Designing a minibinder against SufB

The target is the iron-sulfur cluster assembly protein SufB, or possibly one domain of it: MRVKLDDYAVTELVSKVKAVKDDSVEVGEIAYLNGNHSRANLKTTVMAFDNARANVINEAYSLGDYAKGHVECHEIVKGNADVQTVPLLRVKNDKAELTHEASIGRINEAQLMQLMAKGLSEEEAAELIIKGLLRE

Our starting binder has 94 residues: SELEREQTFAQYVTPADADRIRDILRRHPDAAAVVAALRAAGFDLIADQLEDAARAGLEIVEQEPRPAPDDPRPGPGDLVIIIFKFRNRRPPSD

The predicted pose of the binder on its target:
Amino acid sequence: MRVKLDDYAVTELVSKVKAVKDDSVEVGEIAYLNGNHSRANLKTTVMAFDNARANVINEAYSLGDYAKGHVECHEIVKGNADVQTVPLLRVKNDKAELTHEASIGRINEAQLMQLMAKGLSEEEAAELIIKGLLRE
Amino acid sequence: SELEREQTFAQYVTPADADRIRDILRRHPDAAAVVAALRAAGFDLIADQLEDAARAGLEIVEQEPRPAPDDPRPGPGDLVIIIFKFRNRRPPSD
């Protein structure tokens, strides 16, 4: 997915992928904050379980004056699955900013089940575990 | 395969532009015609996302305007968020 933002454009993109069994998936997002005062919030969550393979490529370029981007990526691995990620993040203007939050981790069924028993969705539980709130 | 994909794309627009976009979606029954009409009206960003979703085999499951969150950017007037949610349809389990 590719987005090119003009002046004052504001975009939010949330991508969620769950790959299981022998699924193979590529997830790619490219954001160009070309416009002055442009804003983008990009969140990608990939859960890869069983024997799944995922390749995640995220690019963001904060270019316009007062452009502000936030890129958040969470990759959750369980079982024999594998996820590869390639972030390309650039700020090319003194008045622009780009923030990035990323987490990738391996989880197991017991961790996931304990949090889901407390009322969390599978996605919520997985993200909490890999963000390290339970790891100390 | 049991790949599950969900994508949410939200664009901040004026209420007038939201009405124009909704009218285009209503008038045109197929994805190619919708994309072409959105481009002709100057909504290239939205047209690109709909085209990309269609190429990925995703269905539109939601396309509703919603109130903009607090302080999305400086400027006069009210903005709304037009939201597209895309999902592949999971096949029935065996």
């Amino acid at each position: 997915m590719r987005v090119k933002l003009d002046d004052y454009a504001v975009t939010e993109l949330v991508s969620k992928v769950k790959a299981v069994k022998d699924d193979s998936v590529e997830v790619g997002e490219i954001a160009y904050l070309n416009g002055n005062h442009s804003r983008a919030n990009l969140k990608t969550t990939v859960m890869a379980f069983d024997n799944a393979r995922a390749n995640v490529i995220n690019e963001a370029y904060s270019l316009g004056d007062y452009a502000k981007g936030h890129v958040e990526c969470h990759e959750i691995v369980k079982g024999n699955a594998d996820v590869q990620t390639v972030p390309l993040l650039r700020v090319k203007n003194d008045k622009a900013e780009l923030t990035h939050e990323a987490s990738i981790g391996r989880i197991n069924e017991a961790q996931l089940m304990q949090l889901m028993a407390k009322g969390l969705s599978e996605e919520e539980a997985a993200e909490l575990i890999i963000k390290g709130l339970l790891r100390e | 395969s049991e790949l599950e994909r969900e994508q949410t794309f939200a664009q901040y627009v004026t209420p007038a532009d939201a009405d124009r976009i909704r009218d285009i979606l209503r008038r045109h029954p197929d994805a190619a015609a919708v994309v072409a009409a959105l481009r002709a009206a100057g909504f290239d960003l939205i047209a690109d996302q709909l085209e990309d979703a269609a190429r990925a085999g995703l269905e539109i499951v939601e396309q509703e305007p919603r109130p903009a969150p607090d302080d999305p950017r400086p400027g006069p007037g009210d903005l709304v968020i037009i939201i597209f949610k895309f999902r592949n349809r999971r096949p029935p389990s065996d």

The site centres on a target strand running from Val10 to Ala19. The binder's first strand pairs with it, binder residues 4, 6, 8, 10 and 12 making backbone hydrogen bonds to target Lys18, Lys16, Val14, Glu12 and Val10. Nearby, the binder's third helix meets the target's N-terminus. Every structure and outcome here is computed, not measured, and could be mistaken.

Our first trial makes E4Y, R5F, T8F and Q49V, and predicted binding is sharply reduced. Three aromatic rings enter the pairing strand, one replacing binder Arg5 against target Val17, while the helix gives up the glutamine that bonded to target Arg2's backbone. No reliable pose emerges, so crowding is only a guess.

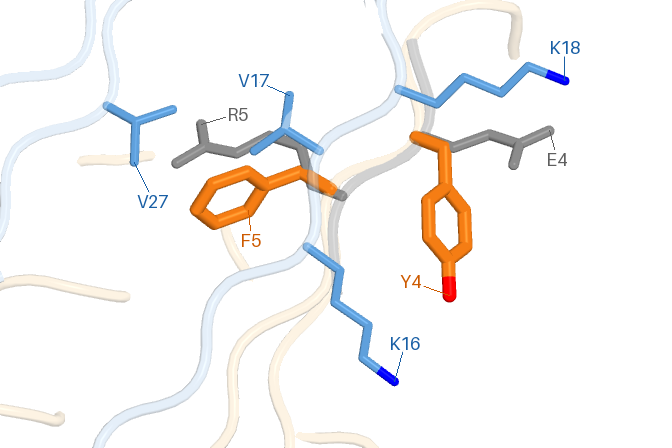
R5F and E4Y near target Lys16, Val17 and Lys18, with old side chains gray, new ones orange and target residues blue. Here and below, any dashes link polar atoms that lie close in one sampled model; the discussion ignores those that don't recur across predictions.

With F9M, Q49K and R73Q in place, the binder appears to fall far below the best design so far, still the starting one. Binder Phe9 lay against target Thr11 and Leu13, and Arg73 against target Val10. The new arrangement is uncertain, but methionine may replace the ring poorly, and lysine may be unwelcome near target Arg2.

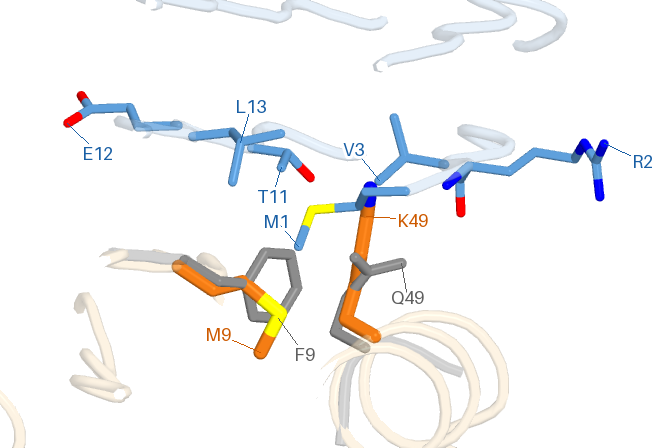
Q49K and F9M, overlaid on the earlier pose, near target Met1, Arg2, Thr11 and Leu13.

The variant with Q7S and Q11V is judged far worse in the prediction. Binder Gln7 reached target Met1 and Ser15, and Gln11 hydrogen-bonded to target Val10 and Thr11. The model cannot place this variant confidently; perhaps both replacements are too short, and valine's side chain offers no hydrogen bond.

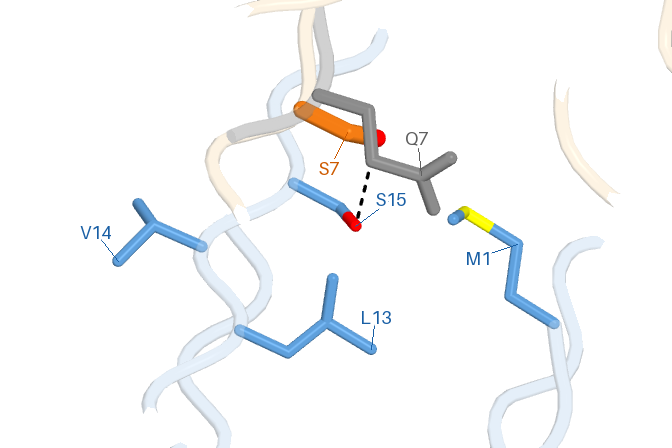
Q7S beside target Met1, Leu13 and Ser15.

According to the prediction, the variant carrying L3F, F9M and P72R binds far worse. Binder Leu3 nestled against target Ala19 and Val25, where a ring may fit badly, while Pro72 only grazed target Arg39. Phe9 is gone again too, and without a dependable structure we cannot divide the blame.

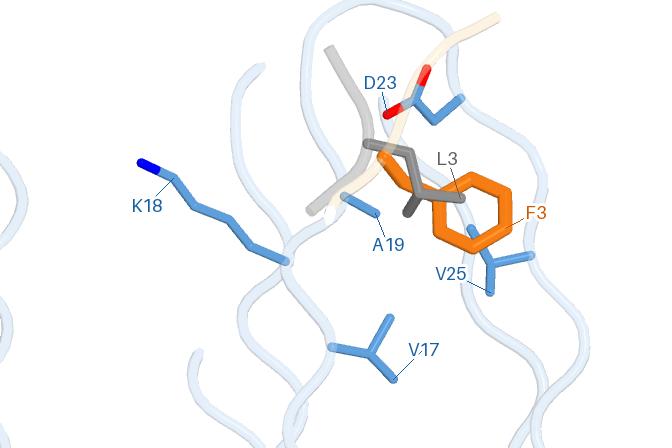
L3F near target Ala19, Asp23 and Val25.

After E2D, T8I, F9M and Y12H, modelled binding drops steeply. Binder Glu2 had a salt bridge to target Lys21, Thr8 paired with target Val14, and Tyr12 covered target Val10 and Glu12. No clear pose replaces these contacts. F9M keeps appearing in weak variants, but never alone.

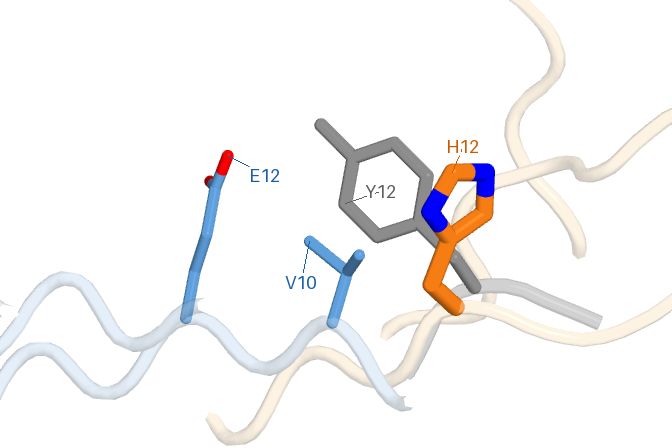
Y12H, overlaid on the earlier pose, beside target Val10 and Glu12.

With L3Q, T8Y, Q49Y and P69A, the binder is expected to underperform by a wide margin. Binder Pro69 had no lasting contact to lose. Glutamine at position 3 puts a polar group where leucine met target Ala19 and Val25, and the tyrosines add bulk to strand and helix. Either could matter, but the pose is unresolved.

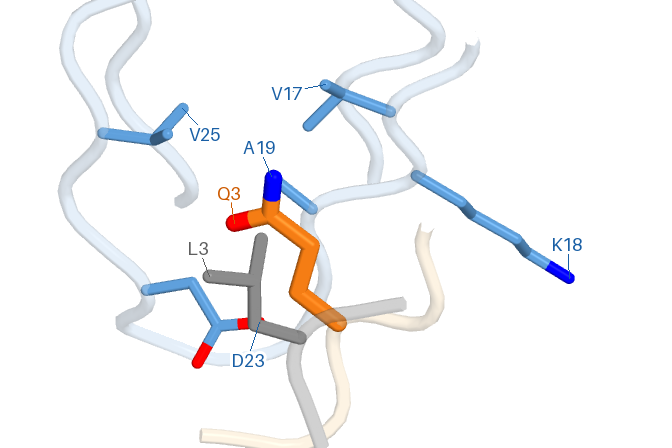
L3Q, overlaid on the earlier pose, near target Ala19 and Val25.

The E6P and A10G variant is rated far worse in the model. Binder Glu6 and Ala10 paired with target Lys16 and Glu12, and Glu6 also made a salt bridge to that lysine. Proline has no backbone NH to donate, and glycine loosens a strand, so disrupted pairing is a reasonable inference, though no trustworthy pose confirms it.

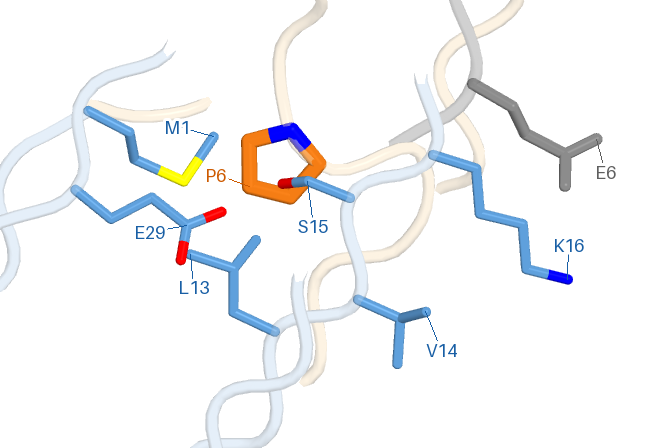
E6P, overlaid on the earlier pose, near target Val14, Ser15 and Lys16.

The prediction has E2S, R5A, Q7N and F9P together binding far more weakly. The old side chains at these binder positions reached target Lys21, Val17, Ser15 and Leu13, respectively. All get smaller, and proline again interrupts the strand, which may be why the binder finds no convincing position.

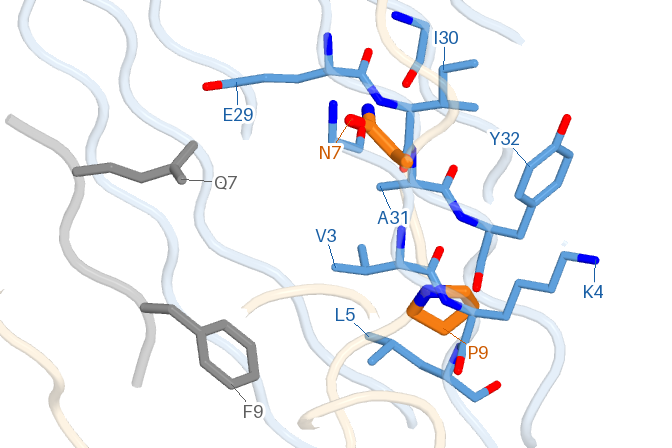
Q7N and F9P, overlaid on the earlier pose, with target Met1, Val3, Leu5 and Glu29.

Following R5Y and Y12L, computed binding is greatly reduced. A ring replaces the flexible binder Arg5 against target Val17, and leucine cannot keep Tyr12's hydrogen bond to target Glu12. With the placement in doubt, we cannot tell which matters.

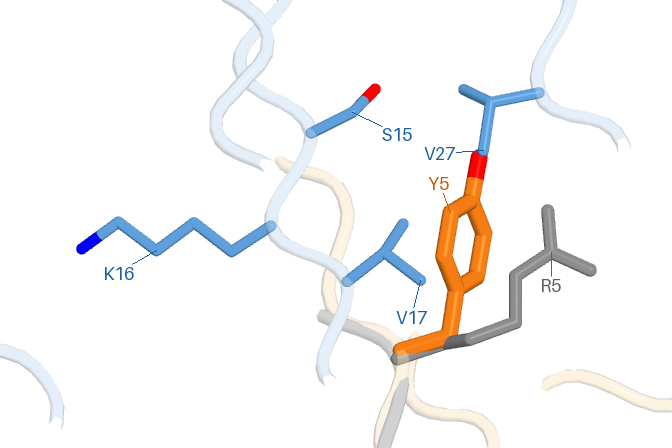
R5Y near target Lys16, Val17 and Val27.

With E2Q, Q49E and R73K, the binder appears to underperform the best design so far. Binder residue 2 trades its salt bridge to target Lys21 for backbone pairing with target Lys18. Glu49 bonds to target Lys4's backbone instead of resting on Met1 and Val3, and Lys73 leaves target Val10. Binder Leu3 and Gln11 also lose hydrogen bonds, suggesting that the binder has shifted along the site.

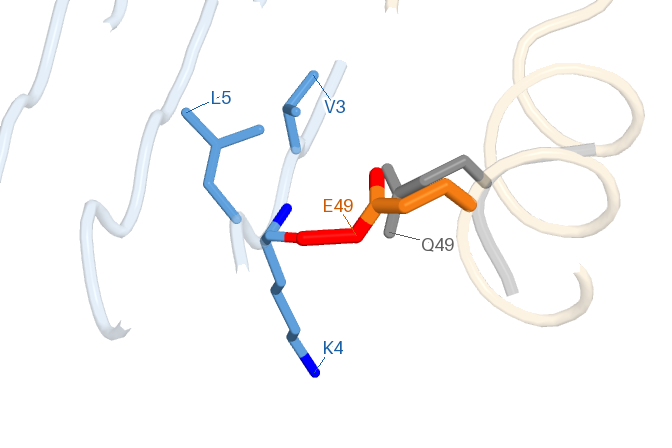
Q49E near target Val3, Lys4 and Leu5, with the old binder overlaid on the new pose.

The variant with Y12Q and Q49V is judged better in the prediction. Binder Gln12 keeps the backbone pairing and packing with target Val10, but drops the hydrogen bond to Glu12. Val49 touches only target Met1, a natural partner for a small hydrophobic side chain. Binder Arg73 now reaches target His37, although close to the like-charged target Arg39, and binder Leu3, Glu4 and Gln7 each lose a contact. These exchanges do not clearly explain the gain. Q49V also featured in our first trial, so its company evidently matters. Both edits carry forward.

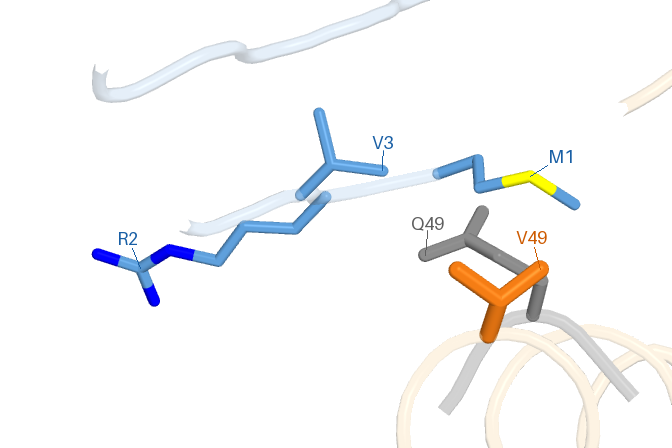
Q49V beside target Met1, Arg2 and Val3.

According to the prediction, adding E4M, Q11R and L45Q improves on that design. Binder Met4 keeps the backbone pairing with target Lys18. Arg11 exchanges hydrogen bonds to target Val10 and Thr11 for a salt bridge with target Asp6, while Gln45 takes over bonding to Thr11 and still touches target Val3. The binder's tip also regains hydrogen bonds to target Asp23, and Gln7 returns to target Met1. The polar partners seem well matched, though no edit is isolated. All three are kept.

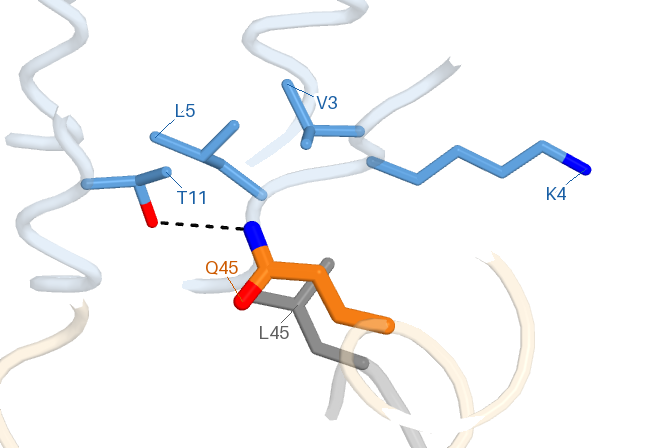
L45Q among target Val3, Leu5 and Thr11.

Predicted binding after E2M, L3F, R5T and R73K is reduced. Binder residue 2 had little contact to begin with, but Phe3 loses leucine's hold on target Ala19, Val25 and Asp23, and Thr5 only brushes target Val17. Lys73 leaves target His37 and Arg39, and binder Gln45 slips off target Val3. Looser packing at the start of the strand is a plausible cause.

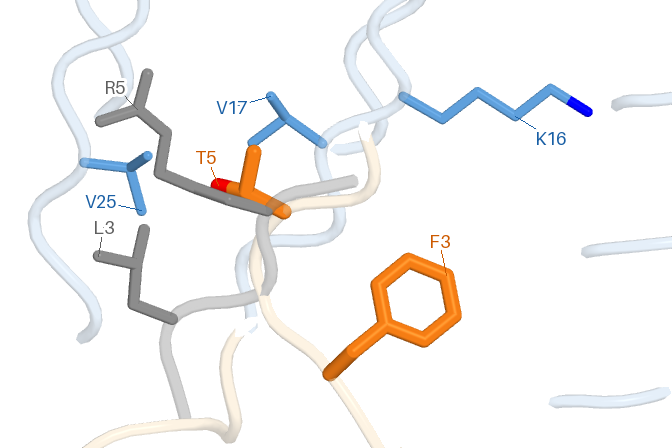
L3F and R5T near target Lys16, Val17 and Val25, with the old binder overlaid on the new pose.

With A10S and R89K, the binder is predicted to roughly match the best design so far. Binder Ser10 pairs with target Glu12 through its backbone, just as alanine did, and position 89 stays clear of the target. Binder Gln7 picks up a hydrogen bond to target Glu29 without evident benefit. Neither edit is adopted here.

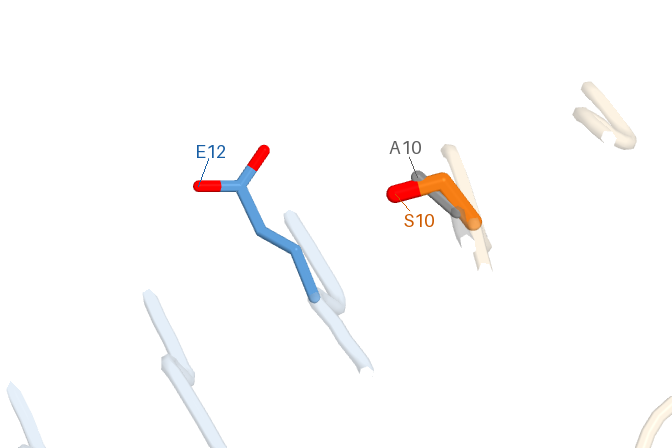
A10S opposite target Glu12.

The variant with R5I, Q7K, A10S and P74Q is judged better in the model. Binder Ile5 keeps the contact with target Val17, now through a hydrophobic, strand-favoring side chain. Lys7 still lies against target Met1 and Ser15, exchanging the hydrogen bond to Ser15 for a salt bridge with target Glu29. Ser10 pairs as before, and Gln74 has no regular partner. Binder Gln45 loses target Val3, and Arg73 its bond to target His37. Since A10S changed little earlier, positions 5 and 7 are the likelier contributors. All four carry forward.

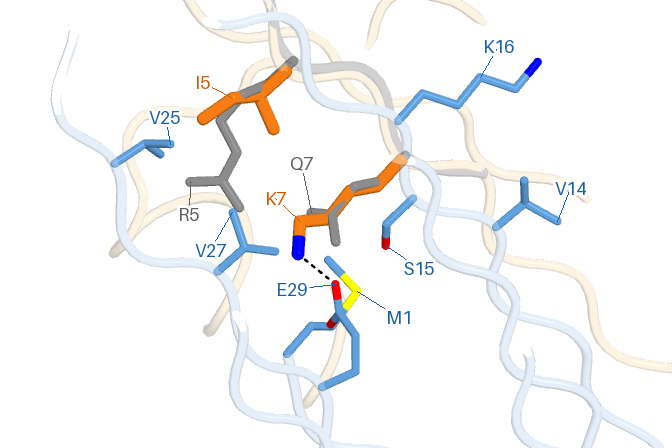
Q7K and R5I near target Met1, Ser15, Val25 and Glu29.

According to the prediction, the variant with L3I, R11Y and D52H binds worse than the best design so far. Binder Ile3 touches target Asp23 and Val25 but loses Ala19 and the backbone bond to Asp23. Tyr11 rests on target Ala9 and Thr11, giving up the salt bridge to Asp6. His52 keeps only packing against target Arg2, losing aspartate's salt bridge, hydrogen bond and contact with Met1, and binder Asp48 lets go of that arginine too. New contacts from binder Glu2, Ser10 and Gln45 apparently cannot offset the lost charge pairs.

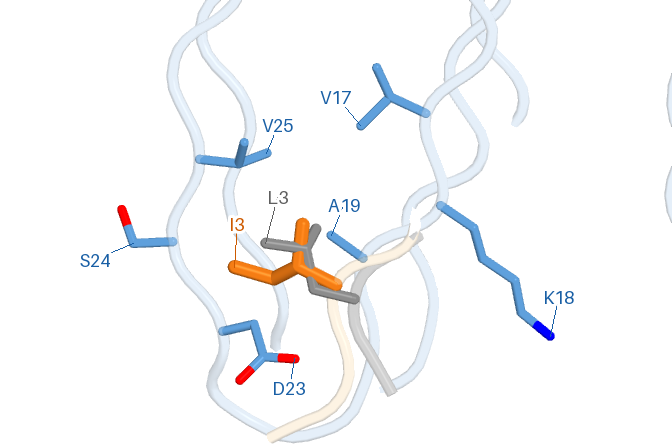
L3I near target Ala19, Asp23 and Val25.

The overall best therefore carries E4M, R5I, Q7K, A10S, Q11R, Y12Q, L45Q, Q49V and P74Q. It has a confidently modelled interface and is predicted to bind far better than the start: SELMIEKTFSRQVTPADADRIRDILRRHPDAAAVVAALRAAGFDQIADVLEDAARAGLEIVEQEPRPAPDDPRQGPGDLVIIIFKFRNRRPPSD

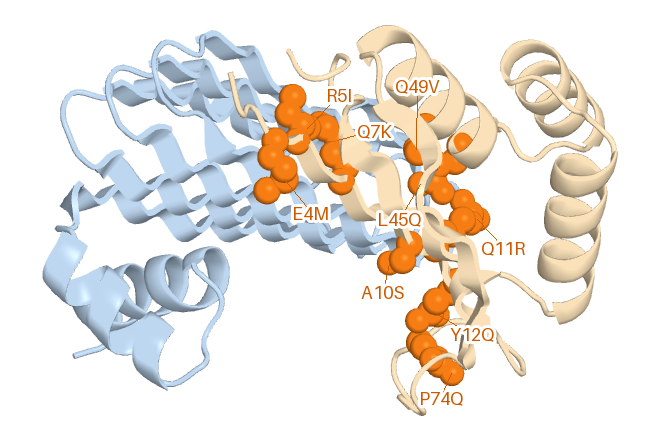
The final complex, with the target pale blue, the binder pale orange and side chains changed from the start as orange spheres.

So what does this target want? The predictions favor an unbroken binder strand, with positions 4, 6, 8, 10 and 12 pairing through their backbones along target Lys18 to Val10. They favor hydrophobic side chains alongside: binder Leu3 against target Ala19 and Val25, Ile5 against Val17, Phe9 against Val3 and Thr11, and Val49 and Phe86 against Met1.

They also favor complementary charges, with binder Lys7 facing target Glu29, binder Arg11 facing target Asp6, and binder Asp48, Glu51 and Asp52 around target Arg2. A polar Gln45 on the binder suits target Thr11.

The predictions argue against proline in the pairing strand, rings at binder positions 5 and 8, replacing Leu3 or Phe9, and removing those salt bridges. Because every trial combines edits, these are tendencies, and none has been tested one residue at a time.